# Tuning an antibody against a CarD-like protein

The target is a CarD-like/TRCF RNAP-interacting domain-containing protein from a Clostridiales bacterium.

Target sequence: MFEIGEKIFYPMHGAGVIVDIQEKEILNQVEKFYIAKMPGEVKLMLPVKSAENLGLRPLVSEEEANRYNLFTIR

Starting antibody Fv, numbered sequentially along its heavy (H:) and light (L:) chains: VH: QVQLQQSGAEVMKPGASVKISCKGTGYTTSINEVEWVKQRPGHGLERIGEIVIKANVPNYNEKFRGKATFTADKSSKTAYMQLSSLTSEDSAVYYCARSYDILDPMLYWGQGTSVTVSS VL: DVLMTQTPLSLPVSLGDQASISCRSSQSLLDINGNNNLEWYLQKPGQSPKLLIYKASNRASGVPDRFSGSGSGTDFTLKISRVEAEDLGVYYCFQVQQSPFTFGGGTKLEIK

This is the structural model for those sequences.
């Protein structure tokens, strides 16, 4: 379970931040979504239930991020 | 209904710093982004950047990096923009704007804050 | 950066005329979902900007149907079918496809 403000990695988009968690009604069911802000101000909406299966991962260290060039704060 | 109230006009000397506030009222706790827009007399509109209040994450147009600094106070639902090392080119009206949802366009605008930098 | 070019810079009209304002982007604003990430704003004299159109063609709530947006990719048009006095001001296009997000230079709609 990721929290707002948590630094994350998502495949093909790189390093980003969880900026919100929203509930939306889909087919008469309330579903939770992460909202992430990625490089270039790209916004992702990821279902909480399947986010890790889609490849969402915590950005566990600055050293790890730098090694893969996955995290650059501008 | 959503309203954005900006701080009042400022007259500043070159080299000084100024801090503009944008306070929101009348909306749900889910409002999360504040955008900042510059309008010089006769020069149209220019987006400076944004801050995501809940996450305290600023995003800047690179042109304004080092010039503008965004901060926020989540508890008072107030966003701030500080402009440093003021020059005559910083003389402008500055707007804050908010979306209803994080994916929405700039639906709600403040009244603008005039900053005048005089030598 | 995506350059947004508006024409004309000034558009004098008579009340009741049709007005047409062009916005051209230096890169496509069409996203993978088929949306054109282009917005139109009106700033009336002495007022803050107001959203008119989003995703190139969708009218914002409360915007009269005499306003219509069209276009795709790099070429976009805002049309006003019958200009009223309340429509006077400066119209801006704004792209939200690629950061930094950028405005067009504006088109001033004014009475002849």
């Amino acid at each position: 379970m990721f929290e707002i403000g948590e630094k994350i990695f998502y495949p093909m988009h790189g390093a980003g931040v969880i900026v919100d968690i929203q509930e939306k009604e889909i087919l008469n069911q309330v579903e939770k979504f992460y909202i992430a802000k990625m490089p270039g101000e790209v916004k992702l909406m990821l279902p909480v239930k399947s986010a890790e299966n889609l490849g969402l991962r915590p950005l566990v260290s600055e050293e790890e991020a730098n090694r893969y060039n996955l995290f650059t704060i501008r | 209904q959503v309203q954005l109230q900006q701080s009042g006009a400022e007259v500043m000397k070159p080299g000084a710093s100024v801090k503009i506030s944008c306070k929101g009222t009348g909306y749900t706790t889910s409002i999360n982004e504040v955008e900042w827009v510059k309008q010089r007399p006769g020069h149209g509109l220019e987006r400076i950047g944004e801050i995501v209040i809940k996450a305290n994450v600023p995003n800047y147009n690179e042109k304004f990096r080092g010039k503008a600094t965004f901060t926020a106070d989540k508890s008072s639902k107030t966003a701030y923009m500080q402009l440093s090392s003021l020059t005559s080119e910083d003389s402008a009206v500055y707007y804050c704007a908010r979306s209803y949802d994080i994916l929405d366009p700039m639906l709600y605008w403040g009244q603008g804050t005039s900053v005048t930098v005089s030598s | 950066d995506v350059l947004m070019t508006q024409t004309p810079l000034s558009l004098p009209v008579s009340l009741g005329d049709q007005a047409s304002i062009s916005c051209r982007s230096s890169q496509s604003l069409l996203d993978i979902n088929g949306n054109n990430n282009l917005e139109w704003y009106l700033q009336k004299p002495g007022q803050s900007p107001k959203l008119l159109i989003y995703k190139a063609s969708n009218r914002a709530s409360g915007v009269p149907d005499r306003f219509s947006g069209s276009g795709s990719g790099t070429d976009f048009t805002l049309k006003i079918s019958r200009v009223e006095a309340e429509d006077l001001g400066v119209y801006y296009c704004f792209q939200v496809q690629q950061s930094p997000f950028t405005f067009g230079g504006g088109t001033k709609l004014e009475i002849k």

Every structure and change in binding described here is a computational prediction, not an experimental observation.

## 1. H:Ser30 to Tyr

H:Ser30 to Tyr against the starting design is roughly a tie in predicted binding. Neither side chain makes a lasting contact with the target from this spot in CDR-H1, so the added ring seems to have little to do. Serine stays.

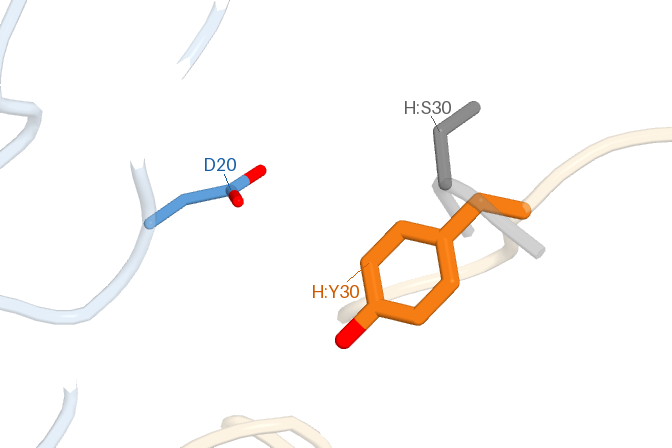
H:Ser30 to Tyr with target Asp20, showing the old side chain in gray, the new one in orange and the target in blue. Throughout, dashed lines are the polar contacts of just the one model drawn; the description keeps to bonds found in a majority of the models.

## 2. H:Ile31 to Ala and H:Ile102 to Val

The mutant bearing H:Ile31 to Ala and H:Ile102 to Val is predicted to outperform the starting design. Position H:31, in CDR-H1, has no stable target contact before or after. In CDR-H3, H:Ile102 rests against target Val19 and Ile35, and its backbone hydrogen-bonds to target Lys43. The shorter valine keeps Ile35 and the hydrogen bond but lets go of Val19.

Elsewhere, H:Asn32 gains a hydrogen bond to target Asp20, and the H:Ser30 backbone replaces H:Asp101 as the partner of target Gln22. Smaller side chains may let the loops settle more comfortably, though neither substitution can be credited alone. Both are carried forward.

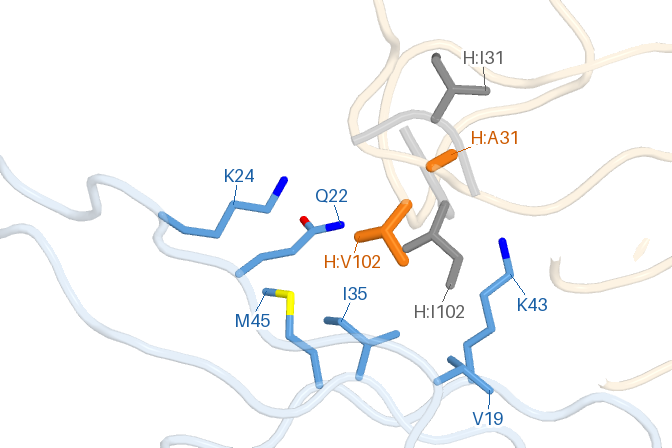
H:Ile102 to Val and H:Ile31 to Ala, with target Val19, Gln22, Lys24, Ile35, Lys43 and Met45.

## 3. H:Val57 to Asp

With H:Val57 to Asp, the complex is expected to form about as readily as with the best design so far. This CDR-H2 valine only grazes target Val17. Aspartate contacts Val17 and reaches target Lys37, making a salt bridge and a backbone hydrogen bond.

However, H:Glu33 loses its own bridge to that lysine, and the new hydrogen bonds from H:Ser30 and H:Asn32 disappear. The mutant appears to trade interactions without a net gain, and valine stays.

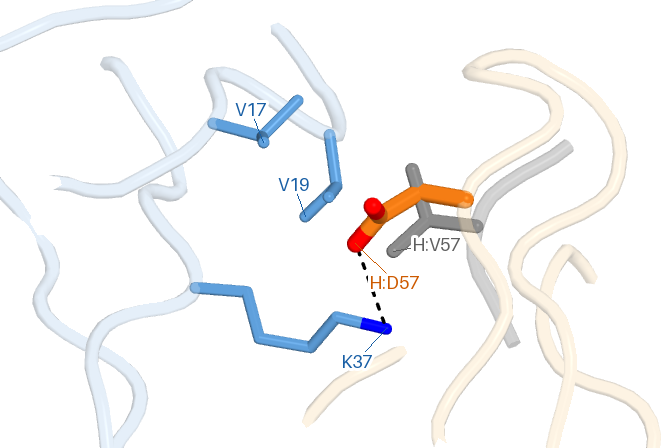
H:Val57 to Asp, with target Val17, Val19 and Lys37.

## 4. H:Val34 to Ile and H:Lys54 to Gln

Under H:Val34 to Ile and H:Lys54 to Gln, modelled binding is far worse than for the best design so far. Position H:34 in CDR-H1 has no regular target partner either way. In CDR-H2, H:Lys54 forms a salt bridge with target Asp20, whereas neutral glutamine merely brushes target Ile4 and Gly5.

The binder also shifts, bringing H:Asp101 near the like charge of Asp20. Exchanging attraction for repulsion could explain the drop, but the H:34 substitution may contribute. Neither is kept.

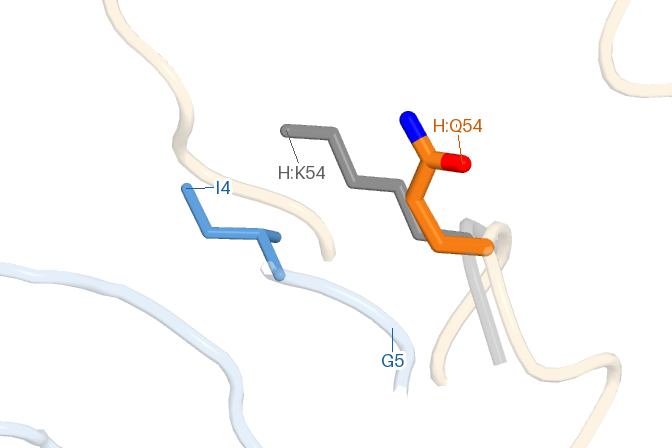
H:Lys54 to Gln, with target Ile4 and Gly5 and the earlier binder overlaid on the new pose.

## 5. H:Lys54 to Arg and H:Asp101 to Gln

Together, H:Lys54 to Arg and H:Asp101 to Gln make predicted binding much weaker. Arginine keeps the positive charge, yet it lies against target Ile4 instead of pairing with target Asp20. In CDR-H3, glutamine touches target Gln22 but cannot reproduce the salt bridge from H:Asp101 to target Lys24. The lost charge pairs are a likely cause, in unknown shares, and the best design so far stands.

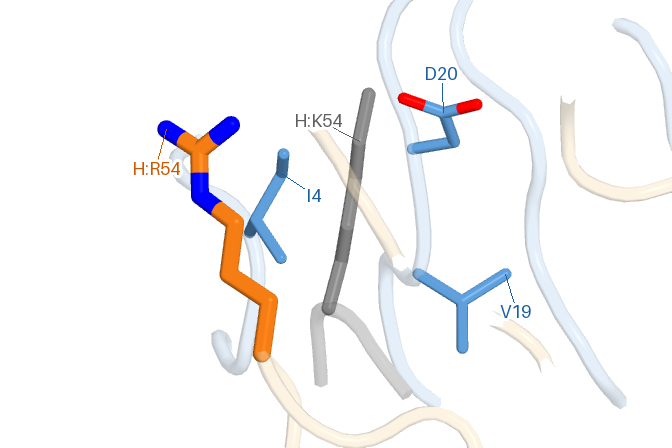
H:Lys54 to Arg, with target Ile4, Val19 and Asp20.

## 6. H:Lys54 to Ser and H:Asn59 to Val

A mutant with H:Lys54 to Ser and H:Asn59 to Val is expected to come out behind the best design so far. Serine gives up the salt bridge to target Asp20 but hydrogen-bonds to the backbone of target Val19. Further along CDR-H2, valine keeps the asparagine's contact with target Glu41 and adds target Arg74. These gains may only partly repay the missing bridge, and both substitutions are dropped.

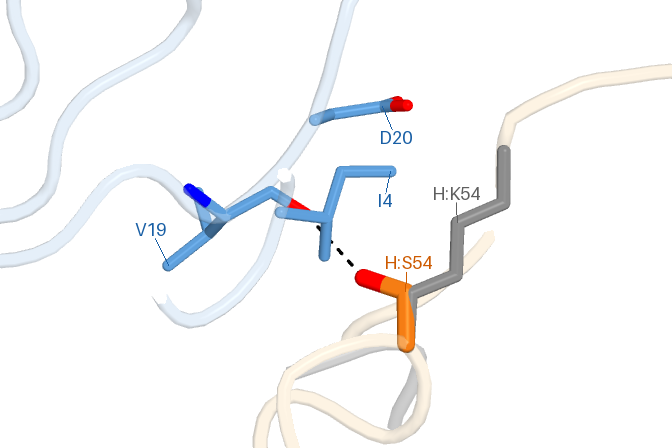
H:Lys54 to Ser, with target Ile4, Val19 and Asp20.

## 7. H:Glu33 to Leu

H:Glu33 to Leu against the best design so far leaves the mutant at a large predicted disadvantage. This CDR-H1 glutamate forms salt bridges with target Lys37 and Lys43, while leucine only skims Lys43. A hydrocarbon side chain cannot balance those positive charges, which probably accounts for much of the loss. Glutamate stays.

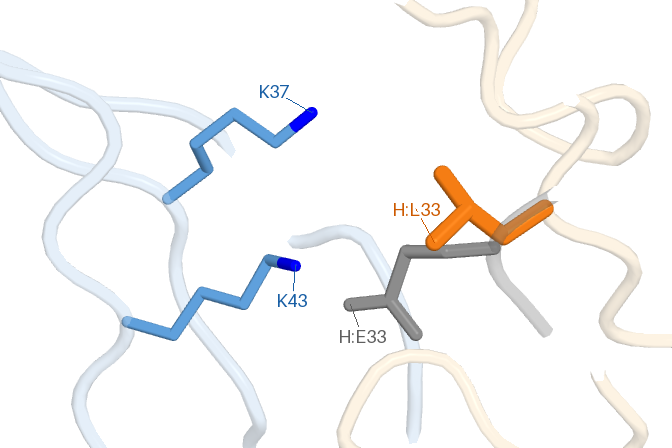
H:Glu33 to Leu, with target Lys37 and Lys43.

## 8. H:Val57 to Trp

The binder bearing H:Val57 to Trp is predicted to outperform the best design so far. Where valine hardly reaches target Val17, tryptophan spreads across target Lys7, Ala15, Gly16, Val17 and Leu59. Small residues such as alanine and glycine can leave room on a strand's surface for a broad, flat ring, and that fit plausibly drives the gain.

The binder repositions, bringing H:Val52 against target Val17 and H:Glu50 against target Lys37 and Glu41. H:Lys54 leaves target Asp20, and the hydrogen bonds gained in mutant 2 are lost, so those contacts appear dispensable in this arrangement. H:Trp57 is carried forward with H:Ala31 and H:Val102.

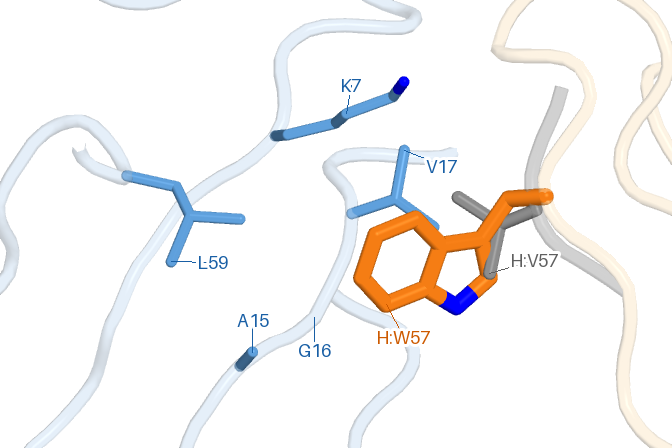
H:Val57 to Trp, with target Lys7, Ala15, Gly16, Val17 and Leu59 and the earlier binder overlaid on the new pose.

## 9. H:Ser30 to Thr and H:Trp57 to Asp

After H:Ser30 to Thr and H:Trp57 to Asp, the complex is predicted to form far less readily. Threonine adds only a faint touch on target Asp20, where serine has no lasting contact. Aspartate keeps target Val17 and again pairs with target Lys37 as H:Glu33 loses it, but the rest of the tryptophan's footprint vanishes and the binder moves. That lost surface is the likeliest cause, although threonine may share the blame. Neither substitution is kept.

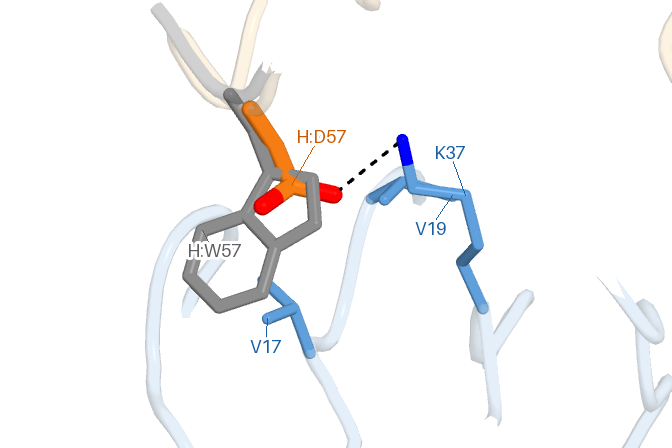
H:Trp57 to Asp, with target Val17, Val19 and Lys37 and the earlier binder overlaid on the new pose.

## 10. H:Pro58 to Ile

Under H:Pro58 to Ile, computed binding is worse than for the best design so far. Proline has no stable target contact, and isoleucine just grazes target Thr72. Yet the binder shifts: H:Trp57 picks up target Val19 and Lys37, while H:Glu33 loses its bridge to target Lys43. Proline restricts the backbone, so it may hold CDR-H2 in a useful shape. It stays.

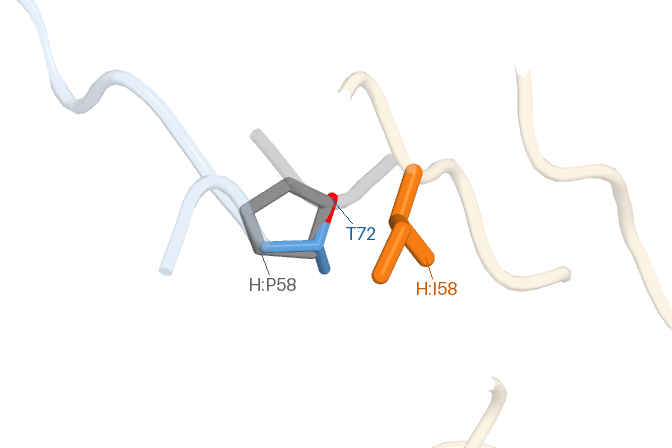
H:Pro58 to Ile, with target Thr72.

## 11. H:Trp57 to Asp and L:Asn37 to Leu

Combining H:Trp57 to Asp with L:Asn37 to Leu makes predicted binding weaker. Position L:37, in CDR-L1, does not engage the target with either side chain. Aspartate exchanges most of the ring's broad contact for a salt bridge and backbone hydrogen bond to target Lys37, which H:Glu33 again releases. In the altered pose H:Lys54 regains target Asp20, but that apparently does not compensate. The mutant is set aside.

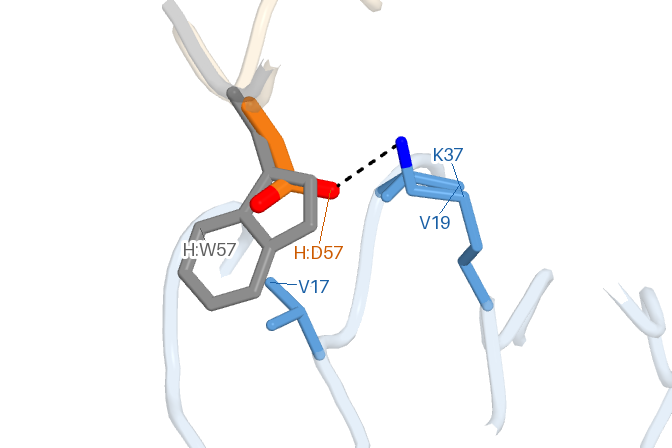
H:Trp57 to Asp beside target Val17, Val19 and Lys37, with the earlier binder superposed on the new pose.

## 12. H:Asp104 to Gly

H:Asp104 to Gly is expected to come out behind the best design so far. Neither residue holds onto the target, so direct contacts do not explain the result. Its CDR-H3 neighbours do change: H:Leu103 gains target Lys43, but H:Asp101 loses target Gln22 and H:Val102 loses target Ile35. The bridge from H:Glu33 to Lys43 also breaks. Glycine may make the loop too flexible, and aspartate stays.

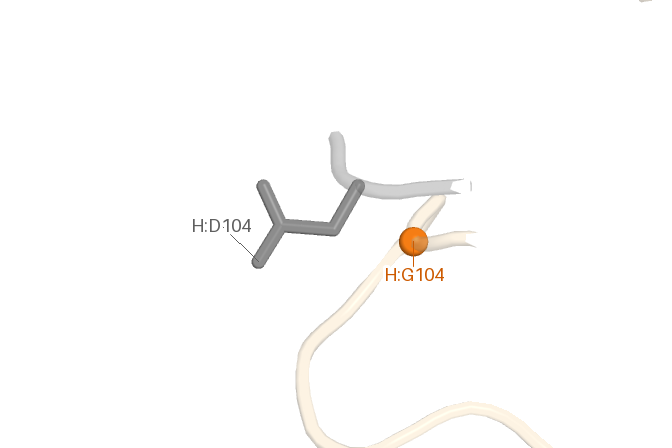
H:Asp104 to Gly, with no target residue near enough to be shown.

## 13. H:Glu50 to Arg

H:Glu50 to Arg against the best design so far is a heavy predicted loss for the mutant. This CDR-H2 glutamate forms a salt bridge with target Lys37 while sitting close to the like charge of target Glu41. Arginine gains no bridge to Glu41 and instead puts a positive charge near Lys37.

The binder moves, breaking the bridges from H:Glu33 to target Lys43 and from framework H:Arg47 to Glu41. Reversing the charge seems to upset the surrounding network, so glutamate stays.

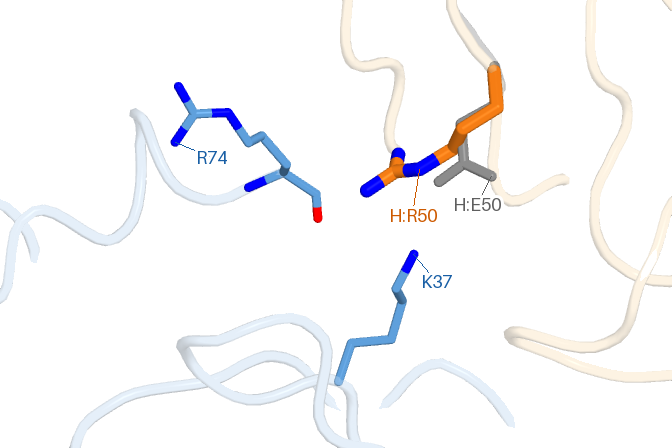
H:Glu50 to Arg, with target Lys37 and Arg74 and the earlier binder overlaid on the new pose.

## 14. L:Ser99 to Lys

The binder bearing L:Ser99 to Lys is predicted to fall far short of the best design so far. Both side chains lie against target Gly40 from CDR-L3, so the local contact offers no explanation. Further away, H:Trp57 gains contacts, while H:Val52 loses target Val17, and H:Lys54 and H:Ala55 lose target Gly5. Perhaps a long, charged side chain is hard to accommodate here. Serine stays.

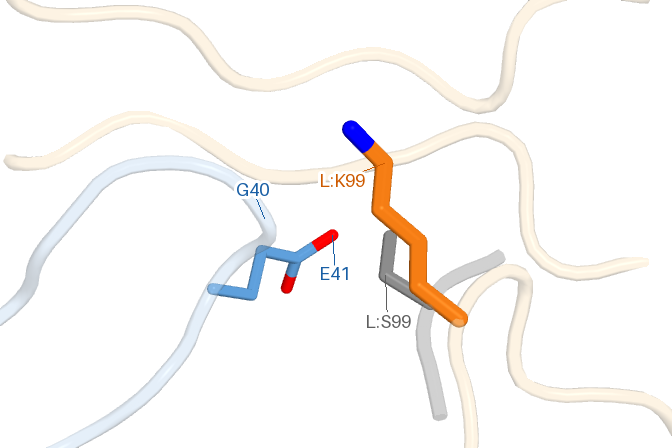
L:Ser99 to Lys, with target Gly40 and Glu41.

## 15. H:Thr29 to Ser and H:Trp57 to Asp

With H:Thr29 to Ser and H:Trp57 to Asp, the complex is expected to form less readily. Position H:29 in CDR-H1 has no lasting target contact in either form. Aspartate touches target Val17 and takes over target Lys37 from H:Glu33 as the binder shifts. Aspartate only tied with valine in mutant 3, so it plausibly cannot replace the tryptophan's wider coverage. Neither substitution is kept.

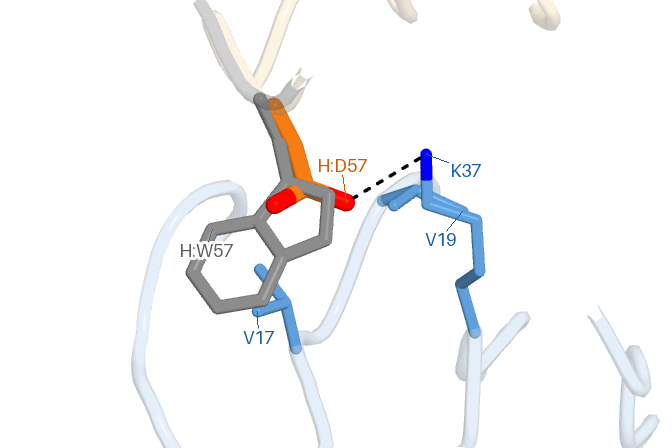
H:Trp57 to Asp near target Val17, Val19 and Lys37, with the earlier binder placed on the new pose.

## What this target wants from a binder

The best design overall carries H:Ile31 to Ala, H:Val57 to Trp and H:Ile102 to Val. Its predicted binding is far better than the starting design's, with moderate confidence in the modelled interface.

Final sequence: VH: QVQLQQSGAEVMKPGASVKISCKGTGYTTSANEVEWVKQRPGHGLERIGEIVIKANWPNYNEKFRGKATFTADKSSKTAYMQLSSLTSEDSAVYYCARSYDVLDPMLYWGQGTSVTVSS VL: DVLMTQTPLSLPVSLGDQASISCRSSQSLLDINGNNNLEWYLQKPGQSPKLLIYKASNRASGVPDRFSGSGSGTDFTLKISRVEAEDLGVYYCFQVQQSPFTFGGGTKLEIK

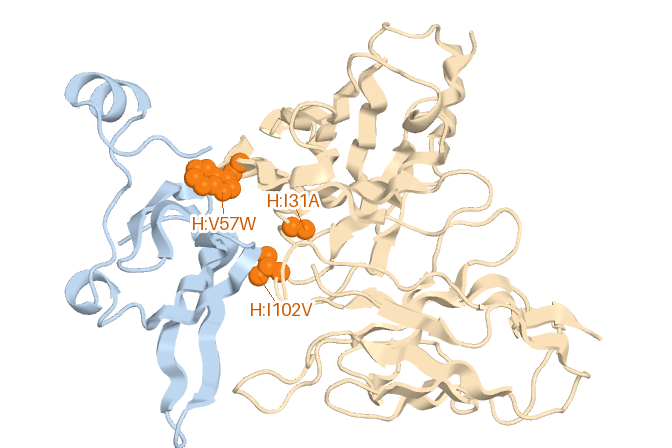
The whole final complex, with the target in pale blue, the binder in pale orange and the substituted side chains as orange spheres.

The predictions favor a large aromatic ring at H:57, covering the target surface around Ala15, Gly16 and Val17. They also favor a compact hydrophobic residue at H:102, against target Val19 and Ile35, with a small one at H:31, although these were only tried together.

Around the target's charged patch, they favor glutamate at H:33 for Lys37 and Lys43, and at H:50 for Lys37. H:Arg47, never varied, pairs with target Glu41. Lysine is the safest choice at H:54, though it ends up against target Ile4 and Gly5 and was never replaced alone.

The predictions argue against a hydrophobic residue at H:33, a positive charge at H:50, lysine at L:99, and trading H:Trp57 for an aspartate that competes for an already paired lysine. They also favor keeping H:Pro58 and H:Asp104, which may shape the binding loops without gripping the target themselves.